# Substitutions in a minibinder against Flavobacterium branchiophilum endo-arabinase

The binder covers a surface of Flavobacterium branchiophilum endo-arabinase made of an exposed strand edge, an adjoining hydrophobic patch and the surrounding loops. All structures and binding effects described here are computed predictions, not measurements.

Target sequence: MKKMYLVIILSVLSQIVWAQSYQQEAKAIQKLLETEGKTWRSGDVQAHADCWSIKPYSRIIVSTTEGKTMDIDPYTMLHPPLEWVGKGGSAIHQNYKFNIQKNIAWVSHDEVSTSSDGIKSYSYEIRLLEKIKGKWKLIGQSIHFYQP

Starting 63-residue minibinder: MDIPKNKDLHELFVLHNQLLIQLANAPKSDKARRAELRKQIRDLEEHLKEFWGVTTYDHRGDD

The two are predicted to dock like this:
Amino acid sequence: MKKMYLVIILSVLSQIVWAQSYQQEAKAIQKLLETEGKTWRSGDVQAHADCWSIKPYSRIIVSTTEGKTMDIDPYTMLHPPLEWVGKGGSAIHQNYKFNIQKNIAWVSHDEVSTSSDGIKSYSYEIRLLEKIKGKWKLIGQSIHFYQP
Amino acid sequence: MDIPKNKDLHELFVLHNQLLIQLANAPKSDKARRAELRKQIRDLEEHLKEFWGVTTYDHRGDD
Repeated sequence: MKKMYLVIILSVLSQIVWAQSYQQEAKAIQKLLETEGKTWRSGDVQAHADCWSIKPYSRIIVSTTEGKTMDIDPYTMLHPPLEWVGKGGSAIHQNYKFNIQKNIAWVSHDEVSTSSDGIKSYSYEIRLLEKIKGKWKLIGQSIHFYQP
Repeated sequence: MDIPKNKDLHELFVLHNQLLIQLANAPKSDKARRAELRKQIRDLEEHLKEFWGVTTYDHRGDD
């Protein structure tokens, strides 16, 4: 009887530790995604680039509302045209969903972006990430614009 | 088209989508307007390819 209570208690404690660790990783990923957008809009090119780790399998794909798609060279995230970054604006990320499996994650969220001149855009976002040297990095992205 | 130098990649995507919507909504009888919109879209896509590494695909069957 006392051995059965000990096994139950240890199982509950293990589940609590696992849940706290998962939540810490999700929070770290969300902070990374917010930092990536903020540093892009502020023109901190190096800090933005540090959010990415470009791999041979990295892709950045965009779907528009009118039947065109775009494929962005992922190295643009590391080496953008310097005179055209840092134009401001803001974004709100909503409806986060996380799948975190050790050092690999894919995350979805909605985004409402406001340009520096006040124009709004709406997208569904899928973000692909790997944990490298203890830090989460973006590997790929799929952007799906829609009209509400 | 005069590509605005004060726009980043995301803002250029917004502009691109707006031009596509304008073309879709332009009356077919307004040939001058439609030709101007097509030129603006091509100029923007050329800028995106040249400076931002963006390749654009059209999936309406007319590649």

The binder's first helix lies across target Met70, Ile72 and Phe145, its second helix meets target Trp84, and its short strand pairs with target Thr69 and Asp71. Each candidate is made from, and compared with, the working design, meaning the best so far. Substituted residues always belong to the binder.

## 1. Positions 51 and 60

Changing phenylalanine 51 and arginine 60 to leucine signals a large predicted affinity loss. Phe51, in the second helix, originally rests against target Trp84, while loop residue Arg60 only grazes target Glu66 and Gly67. Lost aromatic packing may matter, but the candidate has no reliable bound arrangement to inspect.

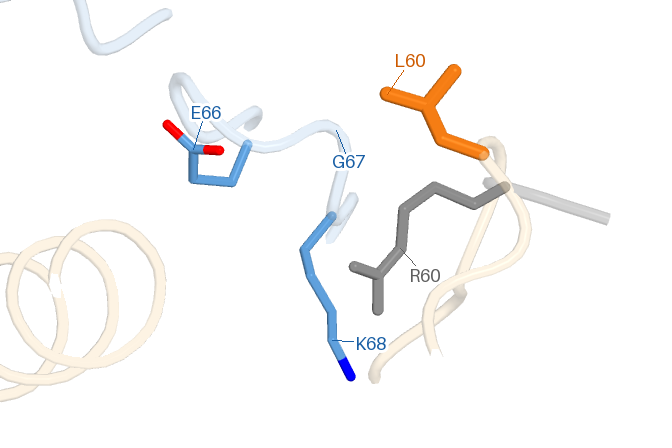
Arginine 60 to leucine near target Glu66, Gly67 and Lys68, with the old side chain gray, the new one orange and target residues blue. Throughout, dashed lines are the polar contacts of just the one model drawn; the text follows the consensus of the predictions, so the two can differ.

## 2. Position 16

The histidine 16 to tyrosine variant, modelled with the target, is seemingly a weaker binder. This first-helix position extends its contact from target Lys68 to Thr64 and Met70 as well. However, binder His10 loses its hydrogen bond to target Ser121, and binder Thr56 leaves target Lys68, suggesting that the larger ring disturbs the surrounding fit.

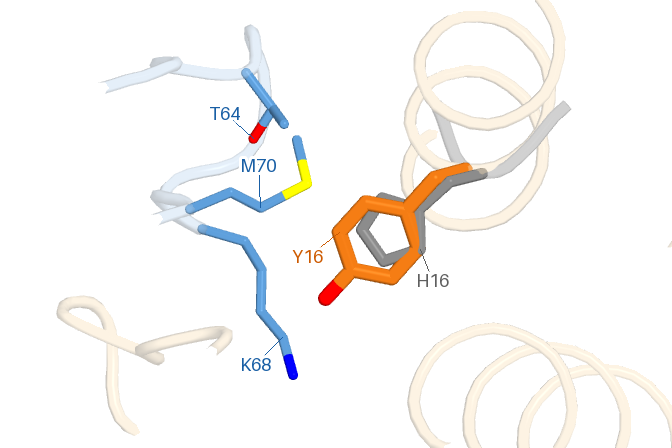
Histidine 16 to tyrosine, with target Thr64, Lys68 and Met70.

## 3. Positions 7, 14 and 51

With lysine 7 to glutamate, valine 14 to leucine and phenylalanine 51 to tyrosine installed, the binder is predicted to be inferior. Leu14 settles against target Ser121, and Tyr51 keeps contact with target Trp84. Charge reversal at loop position 7 removes a salt bridge to target Asp117, a plausible cost that is not isolated here.

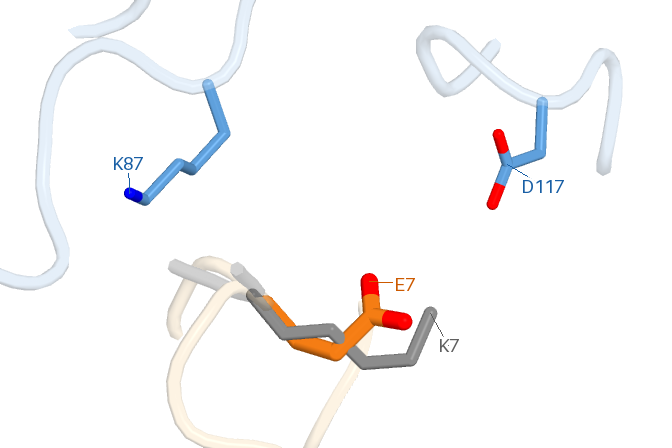
Lysine 7 to glutamate, with target Lys87 and Asp117.

## 4. Positions 7, 17 and 21

Once lysine 7 to aspartate, asparagine 17 to tyrosine and isoleucine 21 to tyrosine are in the sequence, expected affinity is much lower. No dependable complex emerges. In the working design's first helix, Asn17 hydrogen-bonds to target Thr65 and Ile21 touches target Glu66 and Gln147. Bulky rings may crowd these loops, while aspartate cannot replace the Lys7 salt bridge.

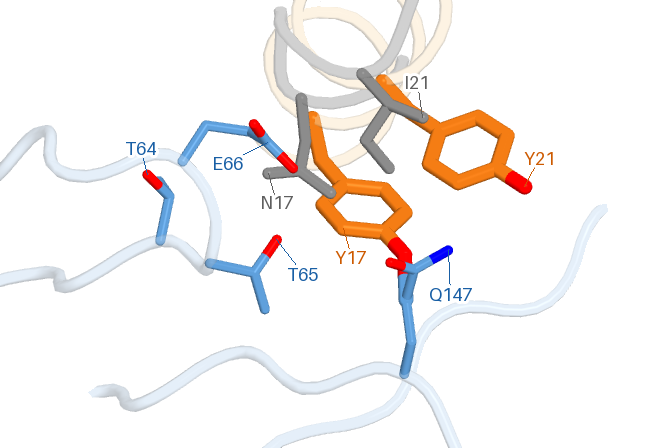
Asparagine 17 and isoleucine 21 to tyrosine, with target Thr64, Thr65, Glu66 and Gln147.

## 5. Positions 5, 9 and 54

Combining lysine 5 to arginine, leucine 9 to phenylalanine and valine 54 to phenylalanine appears to impair predicted binding severely. Leu9 and Val54 originally converge on target Ile72 from helix and strand, while Lys5 bonds to target Trp84 through its backbone. The phenylalanines may overfill the space around Ile72, although their placement is unresolved.

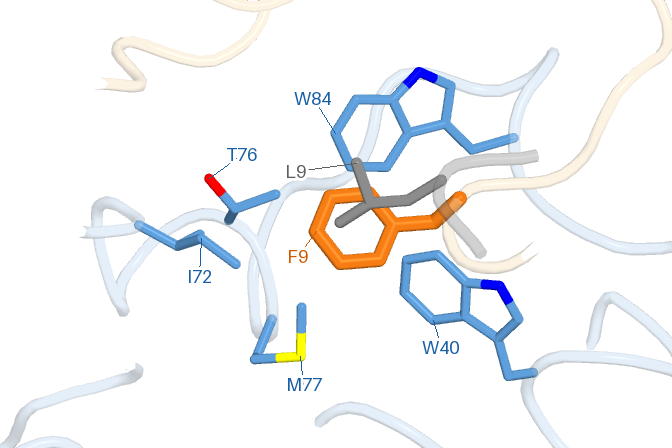
Leucine 9 to phenylalanine, with target Trp40, Ile72, Thr76, Met77 and Trp84.

## 6. Positions 13 and 17

Upon changing phenylalanine 13 to tyrosine and asparagine 17 to glycine, the complex is predicted to form far less readily, and its geometry is uncertain. Phe13 normally sits among target Val62, Met70, Ile72 and Phe145, where burying a hydroxyl could be costly. Glycine removes the side chain that bonds to target Thr65 and may loosen the helix.

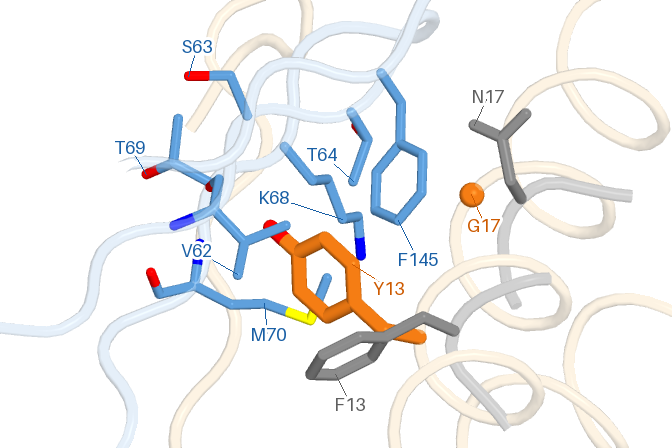
Phenylalanine 13 to tyrosine and asparagine 17 to glycine, overlaid on the earlier pose near target Val62, Thr64, Met70 and Phe145.

## 7. Positions 11 and 54

Glutamate 11 to tyrosine with valine 54 to glutamate points to a steep fall in computed affinity, with no credible placement. Glu11, in the first helix, ordinarily hydrogen-bonds to target Ser116, and Val54 covers target Met70 and Ile72. The pair plausibly sacrifices polar bonds while pressing a charge against hydrophobic surface.

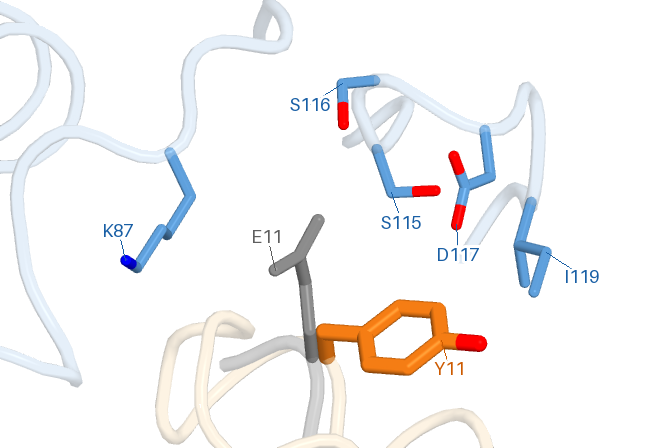
Glutamate 11 to tyrosine, with target Ser115, Ser116 and Asp117.

## 8. Positions 14, 17 and 52

Modelled with valine 14 to isoleucine, asparagine 17 to glutamate and tryptophan 52 to phenylalanine, the binder seems about as strong as before. Ile14 reaches target Ser115 and Ile119, and Glu17 keeps a hydrogen bond to target Thr65. The smaller ring at second-helix position 52 retains target Pro81 and Trp84 but gives up Trp40 and Val85. Gains and losses may cancel, and the candidate is not adopted.

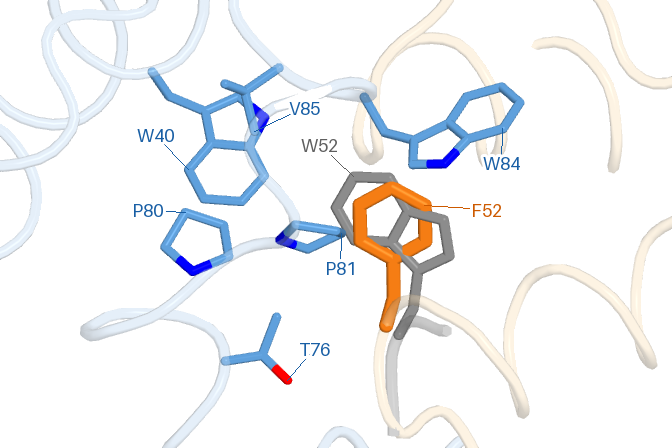
Tryptophan 52 to phenylalanine, with target Trp40, Thr76, Pro81, Trp84 and Val85.

## 9. Positions 13 and 20

With phenylalanine 13 to tyrosine and leucine 20 to isoleucine installed, the binder is expected to prove far inferior. Its position on the target is undetermined. Tyrosine again brings a hydroxyl to the hydrophobic patch, but beta-branched isoleucine could also disturb the helix where Leu20 meets target Glu66 and Lys68.

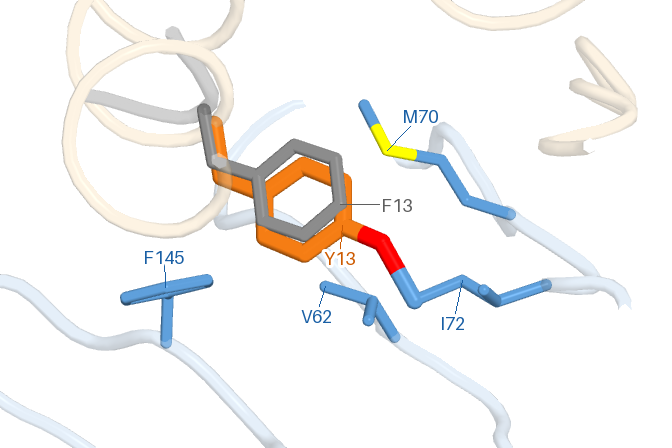
Phenylalanine 13 to tyrosine, with target Val62, Met70, Ile72 and Phe145.

## 10. Position 17

Once asparagine 17 to serine is in the sequence, predicted affinity is essentially unchanged. Serine still hydrogen-bonds to target Thr65, as glutamate does in candidate 8, suggesting that several polar side chains can serve here. Polar contacts elsewhere are both gained and lost, and the working design keeps asparagine.

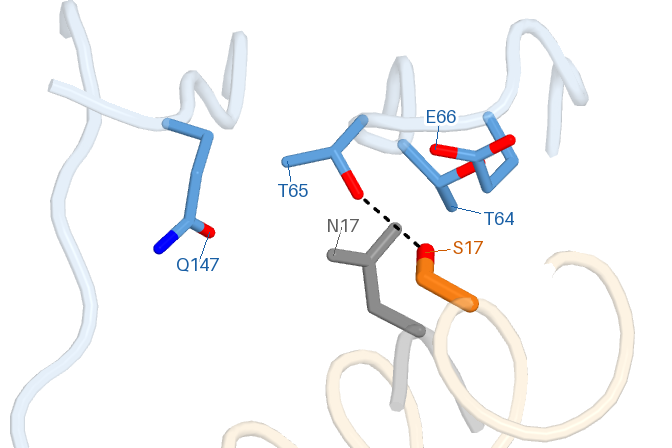
Asparagine 17 to serine, with target Thr64, Thr65, Glu66 and Gln147.

## 11. Positions 8 and 45

Aspartate 8 to serine with glutamate 45 to threonine appears to weaken modelled binding greatly, leaving no trustworthy complex. Loop residue Asp8 originally hydrogen-bonds to target Trp40 and touches Lys87, while second-helix Glu45 forms a salt bridge with target Lys68. Removing acidic groups near these lysines may reduce electrostatic attraction.

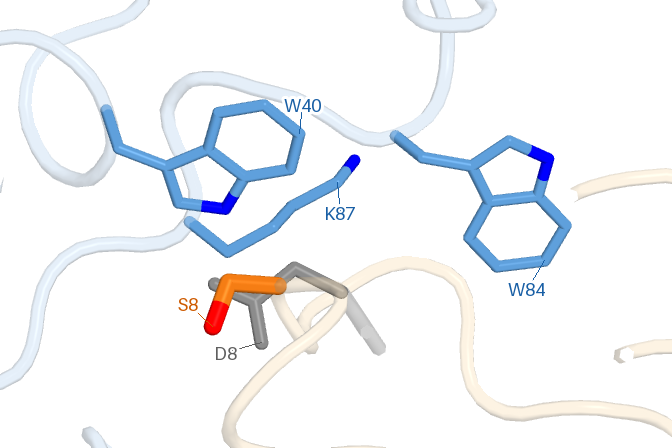
Aspartate 8 to serine, with target Trp40, Trp84 and Lys87.

## 12. Positions 16 and 54

Upon changing histidine 16 to tyrosine and valine 54 to isoleucine, the complex is computed to form much less readily, without a settled geometry. The penalty exceeds that of Tyr16 alone. This suggests that, at least alongside Tyr16, position 54 has little spare room against target Met70 and Ile72.

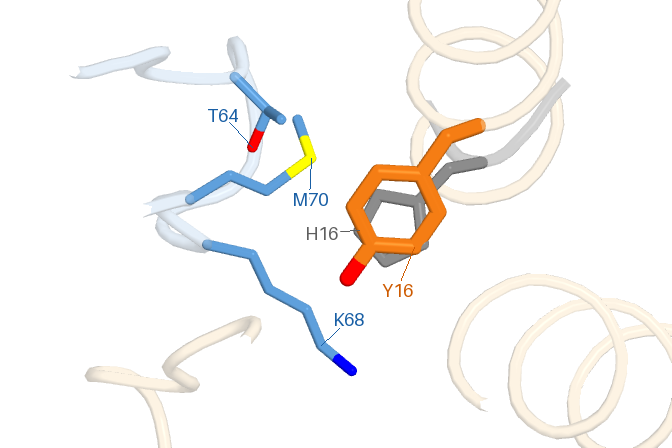
Histidine 16 to tyrosine, beside target Thr64, Lys68 and Met70.

## 13. Positions 16 and 56

Histidine 16 to aspartate with threonine 56 to valine signals a predicted affinity gain. Position 16 shifts its contact from target Lys68 to Met70, and strand position 56 still touches both. Valine replaces threonine's hydroxyl with a methyl, which may better suit methionine and the lysine's hydrocarbon stem. Binder Val14 also gains contact with target Phe145. Neither substitution can be credited alone, and both enter the working design.

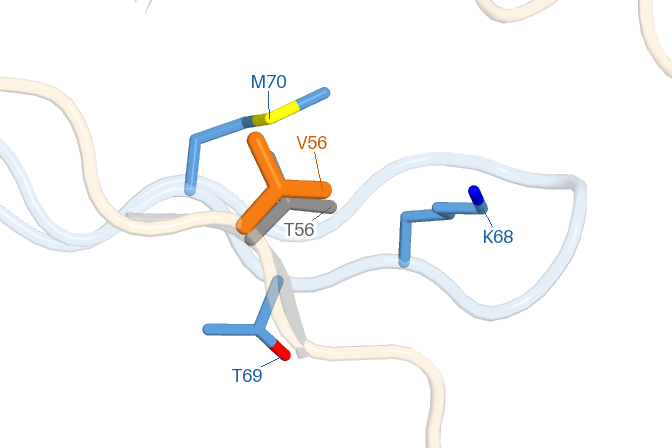
Threonine 56 to valine, with target Lys68, Thr69 and Met70.

## 14. Position 8

The aspartate 8 to glutamine variant, modelled with the target, is seemingly a much weaker binder. Asp8 lies against target Lys87 in the working design, and glutamine is longer and uncharged. The candidate cannot be placed reliably, so its contacts offer no explanation.

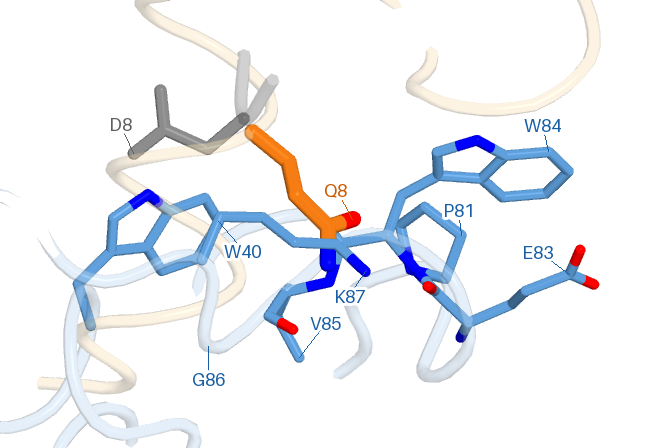
Aspartate 8 to glutamine, overlaid on the earlier pose near target Trp40, Trp84, Gly86 and Lys87.

## 15. Positions 8, 13 and 16

With aspartate 8 to glutamine, phenylalanine 13 to leucine and aspartate 16 to histidine installed, the binder is predicted to be superior. Gln8 now hydrogen-bonds to the backbones of target Trp40 and Gly86. Leu13 keeps target Met70 and Phe145 but releases Val62 and Ile72, and the restored His16 touches target Met70.

Since glutamine alone fares poorly, its effect evidently depends on position 13, position 16 or both. The smaller leucine might let the helix and preceding loop settle differently. All three substitutions are carried forward.

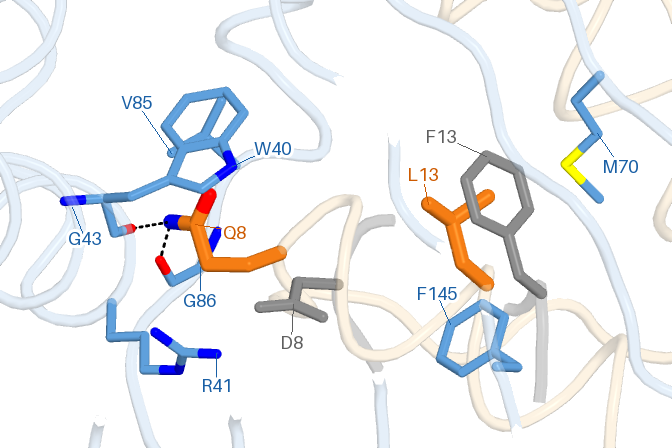
Phenylalanine 13 to leucine and aspartate 8 to glutamine, with target Trp40, Met70, Gly86 and Phe145.

## 16. Position 23

Once leucine 23 to lysine is in the sequence, computed affinity is far lower, and no convincing bound arrangement remains. Leu23, in the first helix, has no persistent target contact, so the interface does not explain this. A charge here may disrupt the binder's own packing.

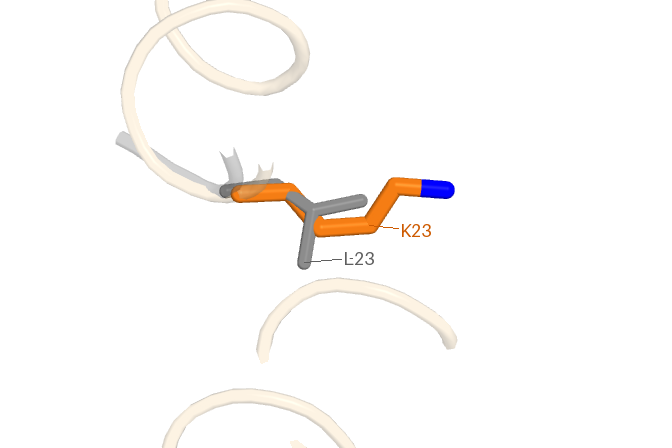
Leucine 23 to lysine, overlaid on the earlier pose, with no target residue near enough to draw.

## 17. Position 8

Glutamine 8 to leucine appears to improve predicted binding. Leucine gives up glutamine's hydrogen bonds but nestles against target Trp40, Arg41, Gly86 and Lys87. Nearby, binder Lys7 gains a backbone hydrogen bond with target Gly86, and binder His10 bonds to target Trp40. In this background, nonpolar packing beside the tryptophan seems more valuable than the polar bonds it replaces. Leu8 joins the working design.

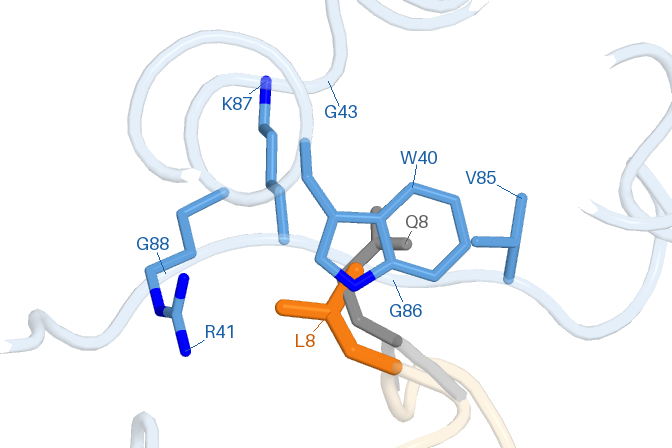
Glutamine 8 to leucine, with target Trp40, Arg41, Gly86 and Lys87.

## 18. Positions 7, 20 and 51

Upon changing lysine 7 to arginine, leucine 20 to phenylalanine and phenylalanine 51 to histidine, the complex is expected to form far less readily. Arg7 preserves the salt bridge to target Asp117 but loses backbone bonds to target Trp84 and Gly86. Phe20 retains only target Glu66, and His51 keeps target Pro81 while losing Trp84. A looser hold on the Trp84 loop may contribute, though no substitution is isolated.

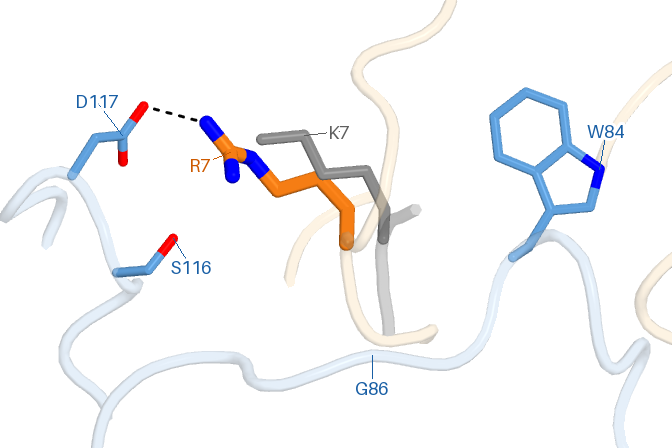
Lysine 7 to arginine, with target Trp84, Gly86, Ser116 and Asp117.

## 19. Position 7

Lysine 7 to valine signals a predicted affinity loss. The backbone bonds to target Trp84 and Gly86 survive, but the salt bridge to target Asp117 disappears, and binder Leu8 slips from target Gly86 and Lys87. Lysine probably contributes both charge pairing and a suitable loop shape, and it stays in the working design.

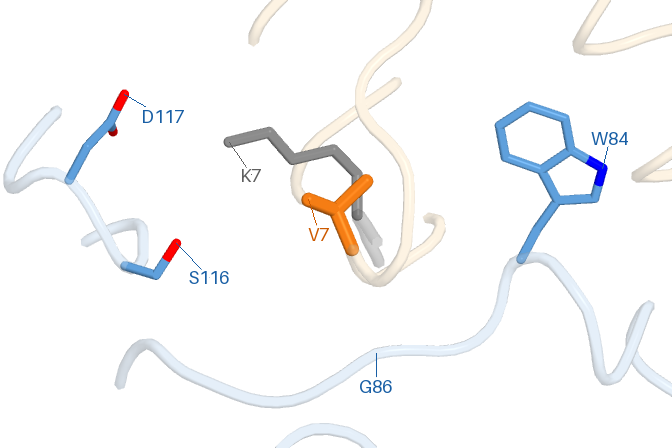
Lysine 7 to valine, with target Trp84, Gly86, Ser116 and Asp117.

## The resulting design and the target's preferences

Candidate 17 is the best overall, with much better predicted binding than the start. Its net substitutions are aspartate 8 to leucine, phenylalanine 13 to leucine and threonine 56 to valine.

Final sequence: MDIPKNKLLHELLVLHNQLLIQLANAPKSDKARRAELRKQIRDLEEHLKEFWGVTVYDHRGDD

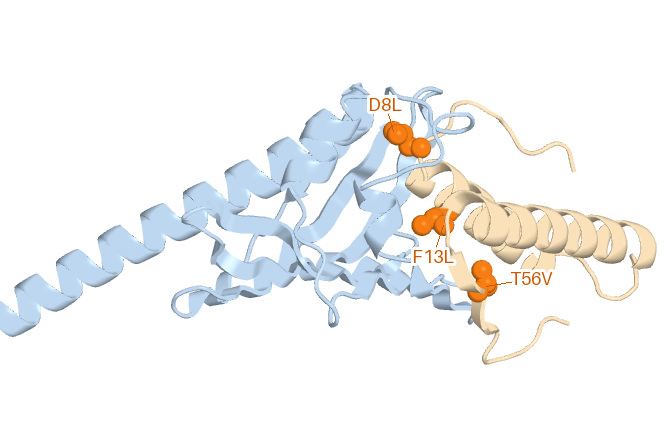
The whole final complex, with the target pale blue, the binder pale orange and side chains that differ from the start as orange spheres.

The predictions favor a binder that pairs with the target's strand edge and covers target Met70, Ile72 and Phe145 with compact hydrophobic side chains, here Leu9, Leu13, Val14, Val54 and Val56. Around this core, they favor leucine at position 8 against target Trp40, lysine at 7 opposite target Asp117, a hydrogen-bonding side chain at 17 for target Thr65, and hydrophobic aromatics at 51 and 52 against target Pro81 and Trp84.

They disfavor tyrosine at binder position 16, lysine at 23 and loss of the positive charge at 7. Less certainly, because the evidence comes from combined substitutions, they also disfavor a hydroxyl at 13 and extra bulk or charge at 54.